Scientist: The target is an IS110 family transposase from Rhodobacterales, possibly just one domain of it. Our nanobody sits against a patch of strands and adjoining loops.

Target sequence: MQDTTGIDISKPVLDAFQLATGEHRQFPNDKPGCKALMRWIGKAPARVVFEPTGPCHRLLEQSLTRAGIAIVKVKPRYTNGH

Starting nanobody: EVQLAESGGGLVEPGGSLRLSCAASGRGFILPLMGWGRQAPGKQRELVATIADGGSPDYVDSVKGRFTISRDNAKNTVYLQMNSLKPEDTAVYYCNAVVVSRRGRLTASWGQGTQVTVSS

Backbone model:
């Protein structure tokens, strides 16, 4: 079963939700937090959606890529404007 | 503040067809991903199909070849064409979406659900 995890990224935290189940969990935005998030997501073919804003997504993207998890990056059309 | 409203559920004989619709309402958001989940009695909710804003679909294996997801971005509406329906497709079907607000918050939204019953 494929599931989609959406992650709202900030400097201190990764705020994650699973689209199928409606479950939500928060992780620190650091190496241990990313490891915990990977365990919570589970294995491929899981897919992760996030918005790449500034440098805060780099550690997460590295972790997902090493785990072979598919990444969907959201284009920031409305998110950068005033 | 996105609201999702499903329609098109009902009772149908095995082998029949239904088309579900889900309209998103509200202002100041984009919907990079829309889709459908379902929950059968006594079971966990599962994803059925998703479709990206560029039109790329994805399906759970049990519905491939029978269900088709599409979206109309001008209307913020997603559709699920359900053909060759089986009794095991009986469930409450929920519209879902990944929502990005004007302020850059990424969240999920779910509709209230529409009943699909495939009855012998």
């Amino acid at each position: 079963m494929q599931d989609t995890t959406g992650i709202d990224i900030s400097k201190p935290v990764l705020d994650a939700f699973q689209l199928a189940t409606g479950e939500h969990r928060q992780f620190p935005n650091d190496k241990p937090g990313c490891k915990a998030l990977m365990r919570w997501i589970g294995k491929a073919p899981a897919r992760v959606v996030f918005e790449p804003t500034g440098p805060c997504h780099r550690l997460l993207e590295q972790s997902l890529t090493r785990a072979g998890i598919a990444i969907v990056k959201v284009k920031p059309r409305y998110t950068n404007g005033h | 503040e996105v609201q999702l409203a499903e329609s098109g559920g009902g009772l149908v004989e095995p082998g029949g067809s239904l088309r579900l619709s889900c309209a998103a309402s509200g202002r100041g958001f984009i919907l990079p991903l829309m889709g459908w989940g379902r929950q059968a009695p006594g079971k966990q909710r599962e994803l059925v199909a998703t479709i990206a804003d560029g039109g790329s679909p994805d399906y759970v294996d049990s519905v491939k070849g029978r269900f088709t997801i599409s979206r109309d971005n001008a209307k913020n509406t997603v559709y699920l064409q359900m053909n060759s329906l089986k009794p095991e497709d009986t469930a409450v079907y929920y519209c879902n979406a990944v929502v990005v607000s004007r302020r850059g918050r990424l969240t999920a939204s779910w509709g209230q659900g529409t009943q699909v019953t495939v009855s012998s």

With both numbered sequentially, rather than by an antibody scheme, how do they meet?

Colleague: Every structure and binding effect here is computed, not measured. The binder's CDR3 lies against target G6, D8, F17, L19 and F50. Its CDR1 reaches target V74 and Y78, CDR2 hydrogen-bonds to target R47, and the framework packs around target L19.

Scientist: What does the first trial, V98G/G104E, do?

Colleague: It is predicted to impair binding severely, leaving no reliable pose. Binder V98 packs against target F17, and glycine removes that side chain. The glutamate also brings negative charge near target D8 and E51. Either could be responsible.

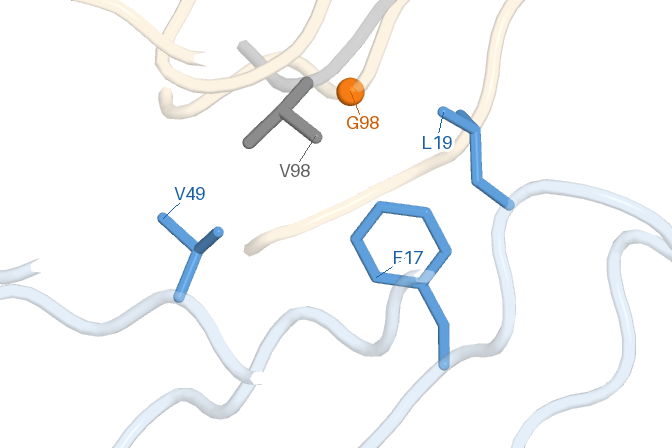
V98G near target F17, L19 and V49, with the old side chain gray, the new one orange and target residues blue. The close-ups each come from a single predicted structure, whose polar contacts are dashed; some don't hold up in repeat predictions, and the text doesn't count them.

Scientist: And P32N/S101R/L106M/T107P?

Colleague: This is a far poorer predicted binder, with no dependable placement. Binder P32 normally rests on target V74, while L106 packs on target G6, D8, F17 and F50 and makes a backbone hydrogen bond to D8. A neighboring proline might distort that segment, but the swaps aren't separated.

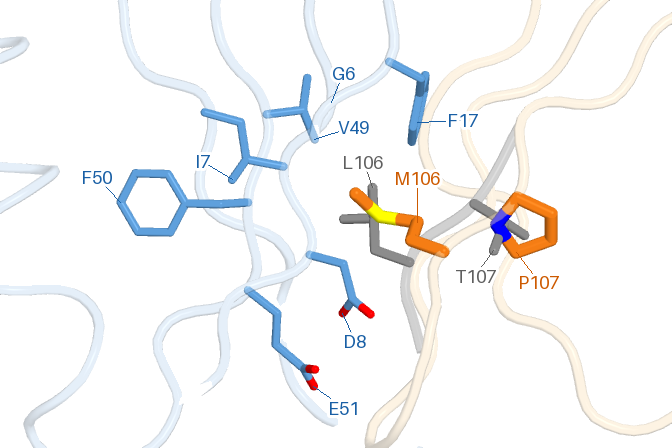
L106M/T107P laid onto the earlier pose, near target D8, F17 and F50.

Scientist: What about L33D/A97W?

Colleague: Predicted binding is greatly impaired, and the pose becomes uncertain. Both original residues only graze target L19. A charge or a bulky ring may fit badly in this largely nonpolar neighborhood.

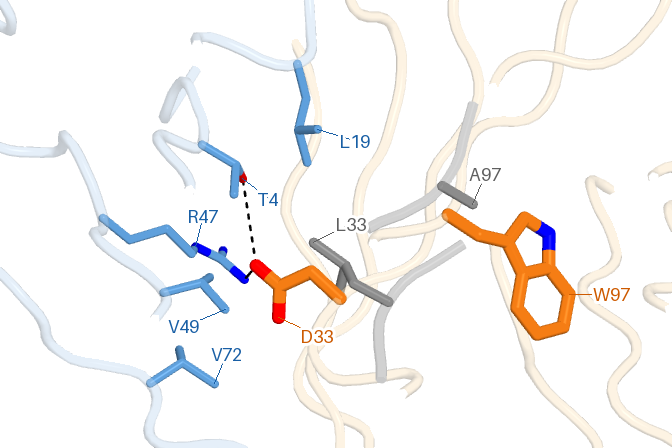
L33D/A97W near target T4, L19 and R47.

Scientist: How does D58Y/R102S/R105W/L106E fare?

Colleague: It is a much poorer predicted binder, and the pose moves. Binder Y58 hydrogen-bonds to target Q2. W105 gives up the salt bridge to target D8 and occupies the nonpolar patch that L106 held, while E106 merely brushes target F17. Binder V98 and A108 lose F17 too. The tryptophan's broad packing apparently cannot compensate.

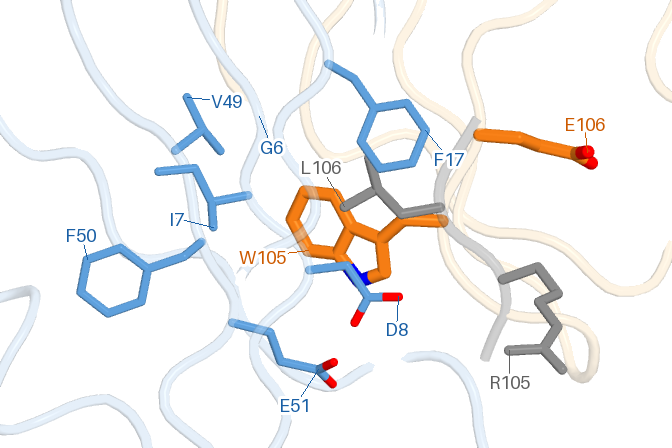
R105W/L106E near target D8, F17 and F50, with the old binder laid onto the new pose.

Scientist: Next, N96D/S101V?

Colleague: Predicted binding is essentially unchanged, so the start remains the reference. Binder D96 packs on target L19 like the similarly shaped asparagine, and position 101 has no lasting contact either way.

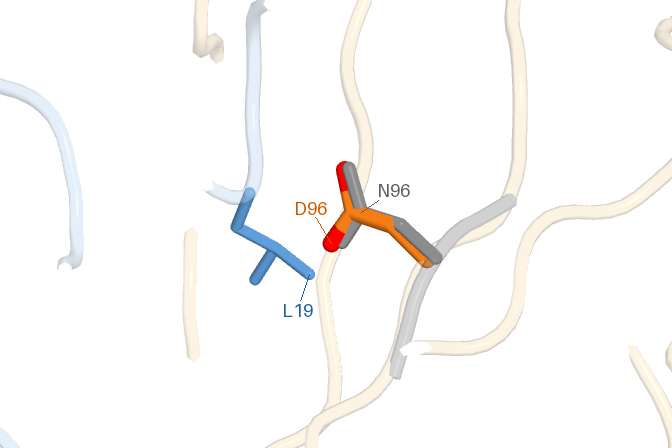
N96D beside target L19.

Scientist: What happens with V98I/R105G in CDR3?

Colleague: It is predicted to improve binding and becomes the reference. The contacts don't clearly explain why. Binder I98 only skims target G6, L19 and V49, and the salt bridge to target D8 disappears. Binder L106 gains target I7 and yields F17 to binder T107, so the loop may settle more comfortably.

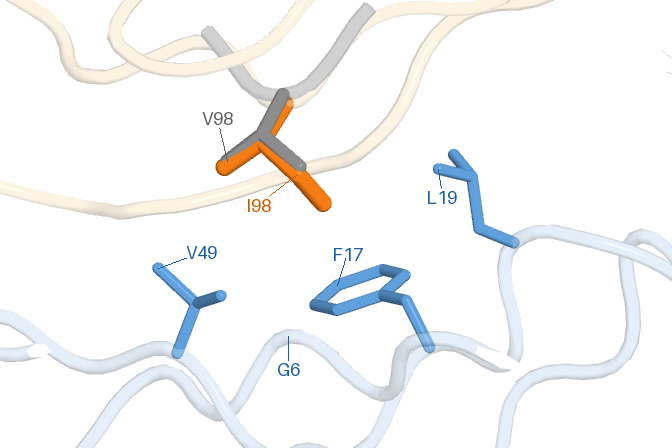
V98I near target G6, F17, L19 and V49.

Scientist: On that reference, D58N/V99I/V100L/G105R?

Colleague: That makes a poorer predicted binder. Binder N58 packs on target M1 and L100 on target E51, V74 and P76, but the restored arginine scarcely reaches target D8. Binder T107 loses target F17. The added packing brings no net benefit, for unclear reasons.

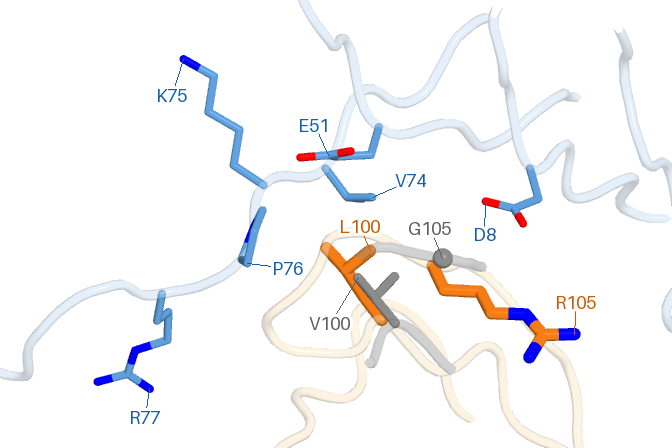
V100L/G105R near target D8, E51, V74 and P76.

Scientist: And A52D/T107Y?

Colleague: The result is a better predicted binder and our new reference. Binder Y107 packs on target F17, as threonine did, perhaps more favorably with its aromatic ring. D52 in CDR2 has no stable contact, and binder W110 loses its hydrogen bond to target L19's backbone. Neither swap can take sole credit.

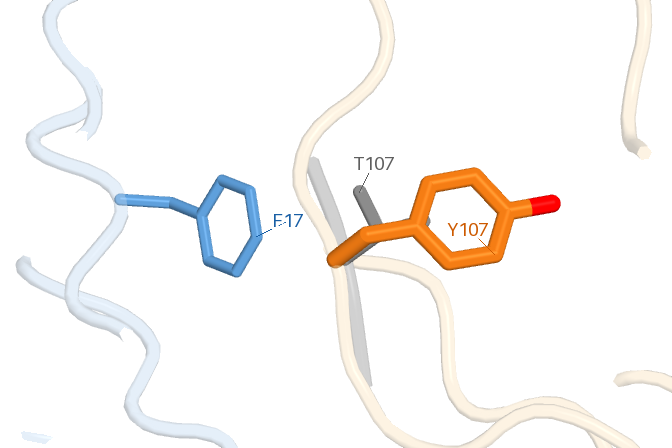
T107Y beside target F17.

Scientist: Where does I30L/L33F/D53T/Y107Q lead?

Colleague: To a poorer predicted binder. In CDR1, F33 trades target T4 for V49 and V72, while Q107 in CDR3 only grazes target F17. Binder T50 loses its hydrogen bond to target R47, which forms a salt bridge with binder D58 instead. The larger ring may disturb that area.

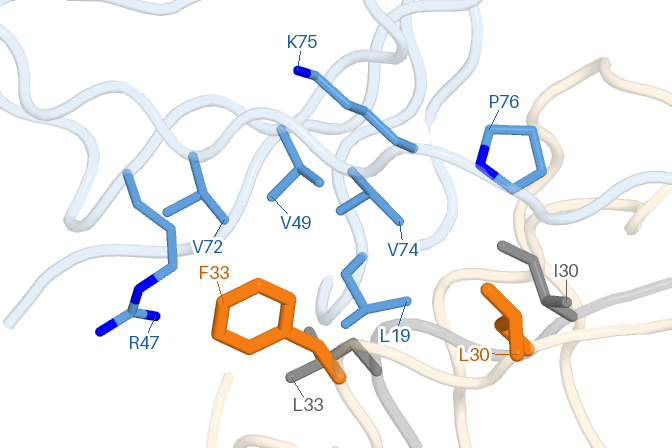
L33F/I30L near target R47, V49, V72 and V74.

Scientist: What of F29Y/N96S/L106E/Y107I?

Colleague: It is predicted to impair binding sharply, and no trustworthy pose emerges. Glutamate replaces a leucine that packs on target G6, I7, D8, V49 and F50. Negative charge on a greasy patch beside an aspartate is a plausible cause, though the binder's packing on target L19 and F17 could also suffer.

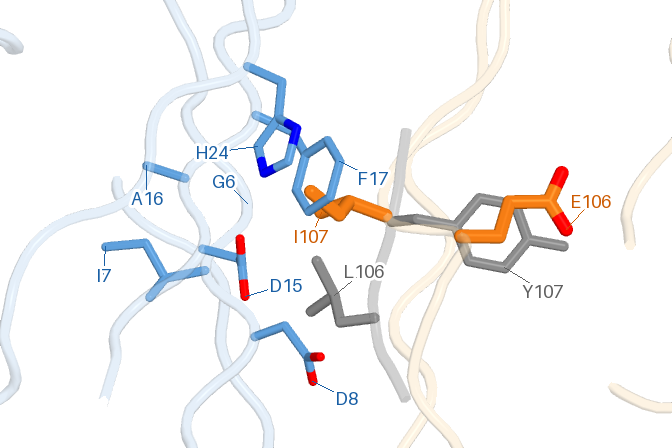
L106E/Y107I laid onto the earlier pose, near target G6, I7, D8 and F17.

Scientist: How about S56E/D58W in CDR2?

Colleague: Predicted binding stays about level, so the reference stands. The pose shifts, and binder E56 gains a backbone hydrogen bond to target R47. W58 packs on target Q2 and A46, replacing aspartate's packing on M1 and hydrogen bond to Q2's backbone. The exchanges seem to balance.

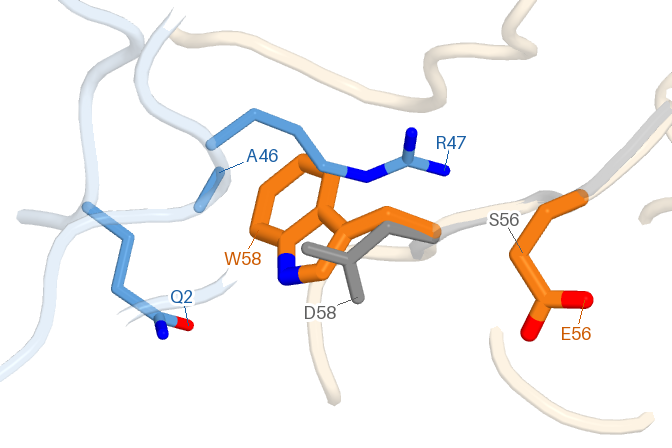
D58W/S56E near target Q2, A46 and R47, with the old binder laid onto the new pose.

Scientist: And N96P/L106F?

Colleague: A far poorer predicted binder results. Binder P96 still packs on target L19, and F106 adds target F17 and E51, but the backbone hydrogen bond to target D8 goes. The ring may crowd the site, or proline may strain the base of CDR3.

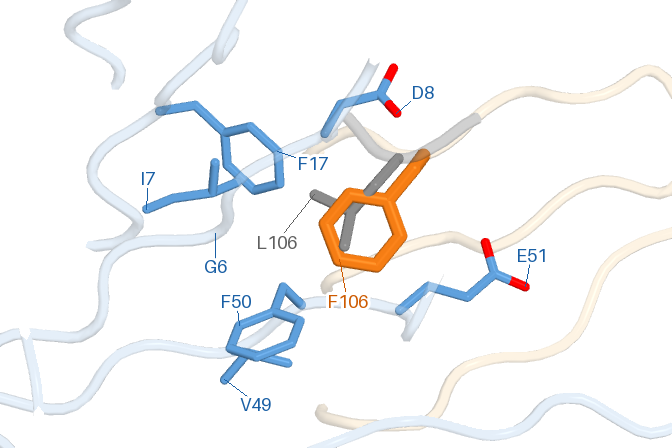
L106F near target D8, F17, V49 and F50.

Scientist: What does D58T/I98L give?

Colleague: It is predicted to impair binding. Binder L98 packs more firmly on target G6, L19 and V49, but T58 loses target M1 and Q2. Binder L33 also loses target R47, and binder L47 loses target L19. Those losses may outweigh the gain.

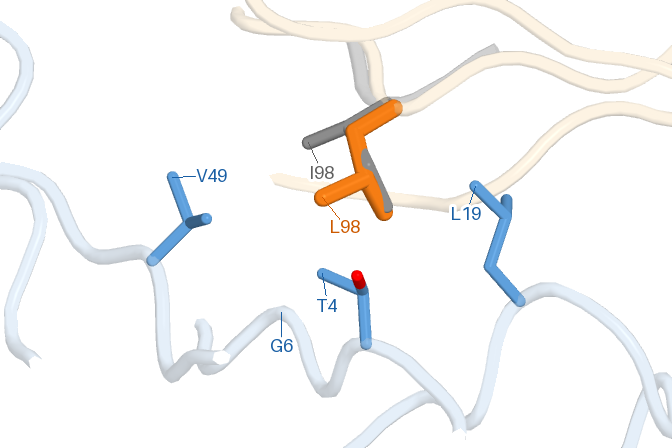
I98L near target T4, G6, L19 and V49.

Scientist: Now D58W/G105R/Y107Q/A108P?

Colleague: This is a better predicted binder, and it becomes the reference. In a shifted pose, binder W58 packs on target Q2 and A46, and binder L47 gains target D3 and T4. P108 keeps alanine's packing on target F17, while Q107 and R105 only brush target F17 and D8, respectively. Proline may steady CDR3, but the other swaps have each appeared in level or poorer trials, so context probably matters.

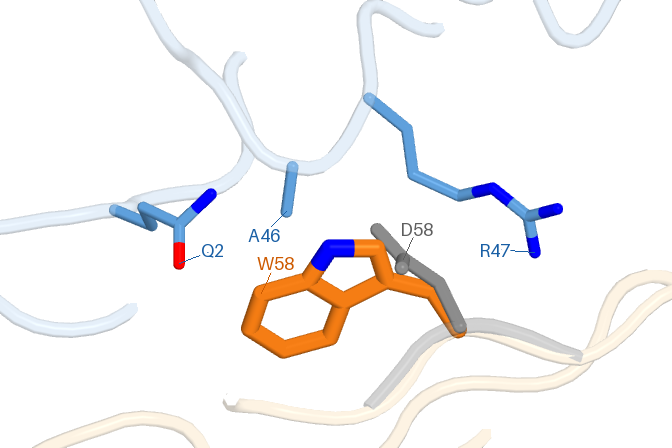
D58W near target Q2, A46 and R47, with the old binder laid onto the new pose.

Scientist: How does I98T/L106F compare?

Colleague: It is predicted to impair binding greatly. Threonine, smaller and more polar, loosens isoleucine's packing on target F17 and V49. Binder F106 keeps the backbone hydrogen bond to target D8, but leaves G6 and F17 for F50, E51 and V74. Losing the hold on F17 from both positions may be the cost.

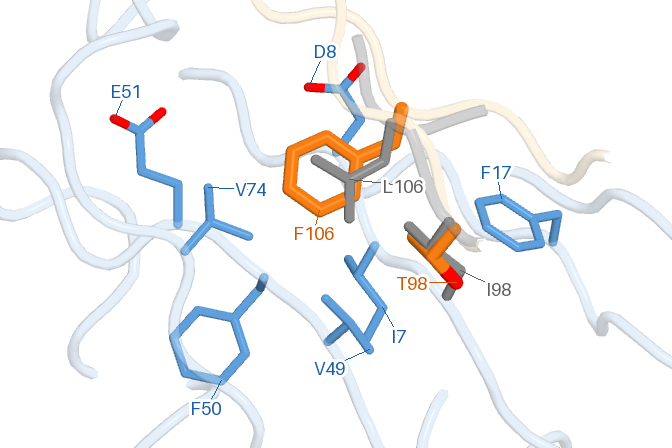
L106F/I98T near target D8, F17, V49 and F50.

Scientist: And G28R/F29W in CDR1?

Colleague: Predicted binding hardly changes, and the reference stays. Neither position holds a steady contact before or after. Binder R105 gains salt bridges to target D8 and D15, without evident net benefit.

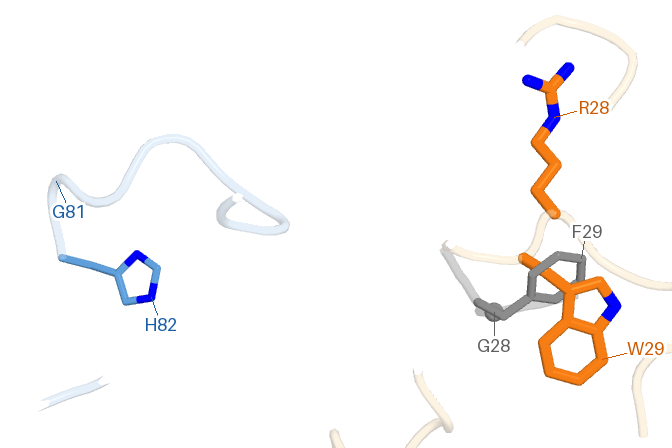
F29W/G28R with target G81 and H82.

Scientist: Which design is best overall?

Colleague: The one from trial 14, a far better predicted binder than the start, with a confidently modelled interface. It carries A52D/D58W/V98I/T107Q/A108P, with position 105 back to arginine.

Final nanobody: EVQLAESGGGLVEPGGSLRLSCAASGRGFILPLMGWGRQAPGKQRELVATIDDGGSPWYVDSVKGRFTISRDNAKNTVYLQMNSLKPEDTAVYYCNAIVVSRRGRLQPSWGQGTQVTVSS

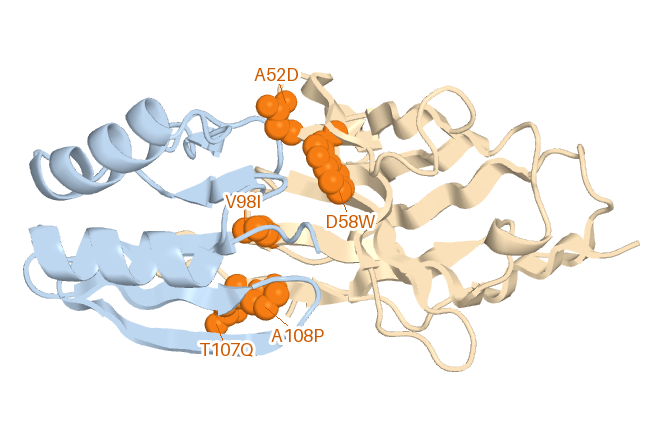
The whole final complex, with the target pale blue, the binder pale orange and side chains that differ from the start as orange spheres.

Scientist: So what does this target want?

Colleague: The predictions favor nonpolar side chains of moderate size against target F17 and V49: isoleucine at binder 98, leucine at 106 with its backbone hydrogen bond to target D8, and compact proline at 108. Binder L47, N96 and W110 cover target L19, while P32 and V100 meet target V74.

Around that core, they favor hydrogen bonds from binder T50 and S56 to target R47, a salt bridge from binder D53 to target K75, and, in this combination, binder W58 against target Q2 and A46.

They argue against glycine or threonine at binder 98 and against replacing L106, since methionine, glutamate and phenylalanine there all accompany large predicted losses, though always alongside other swaps. Above all, they favor preserving the fit around target F17 over simply adding bulk or contacts.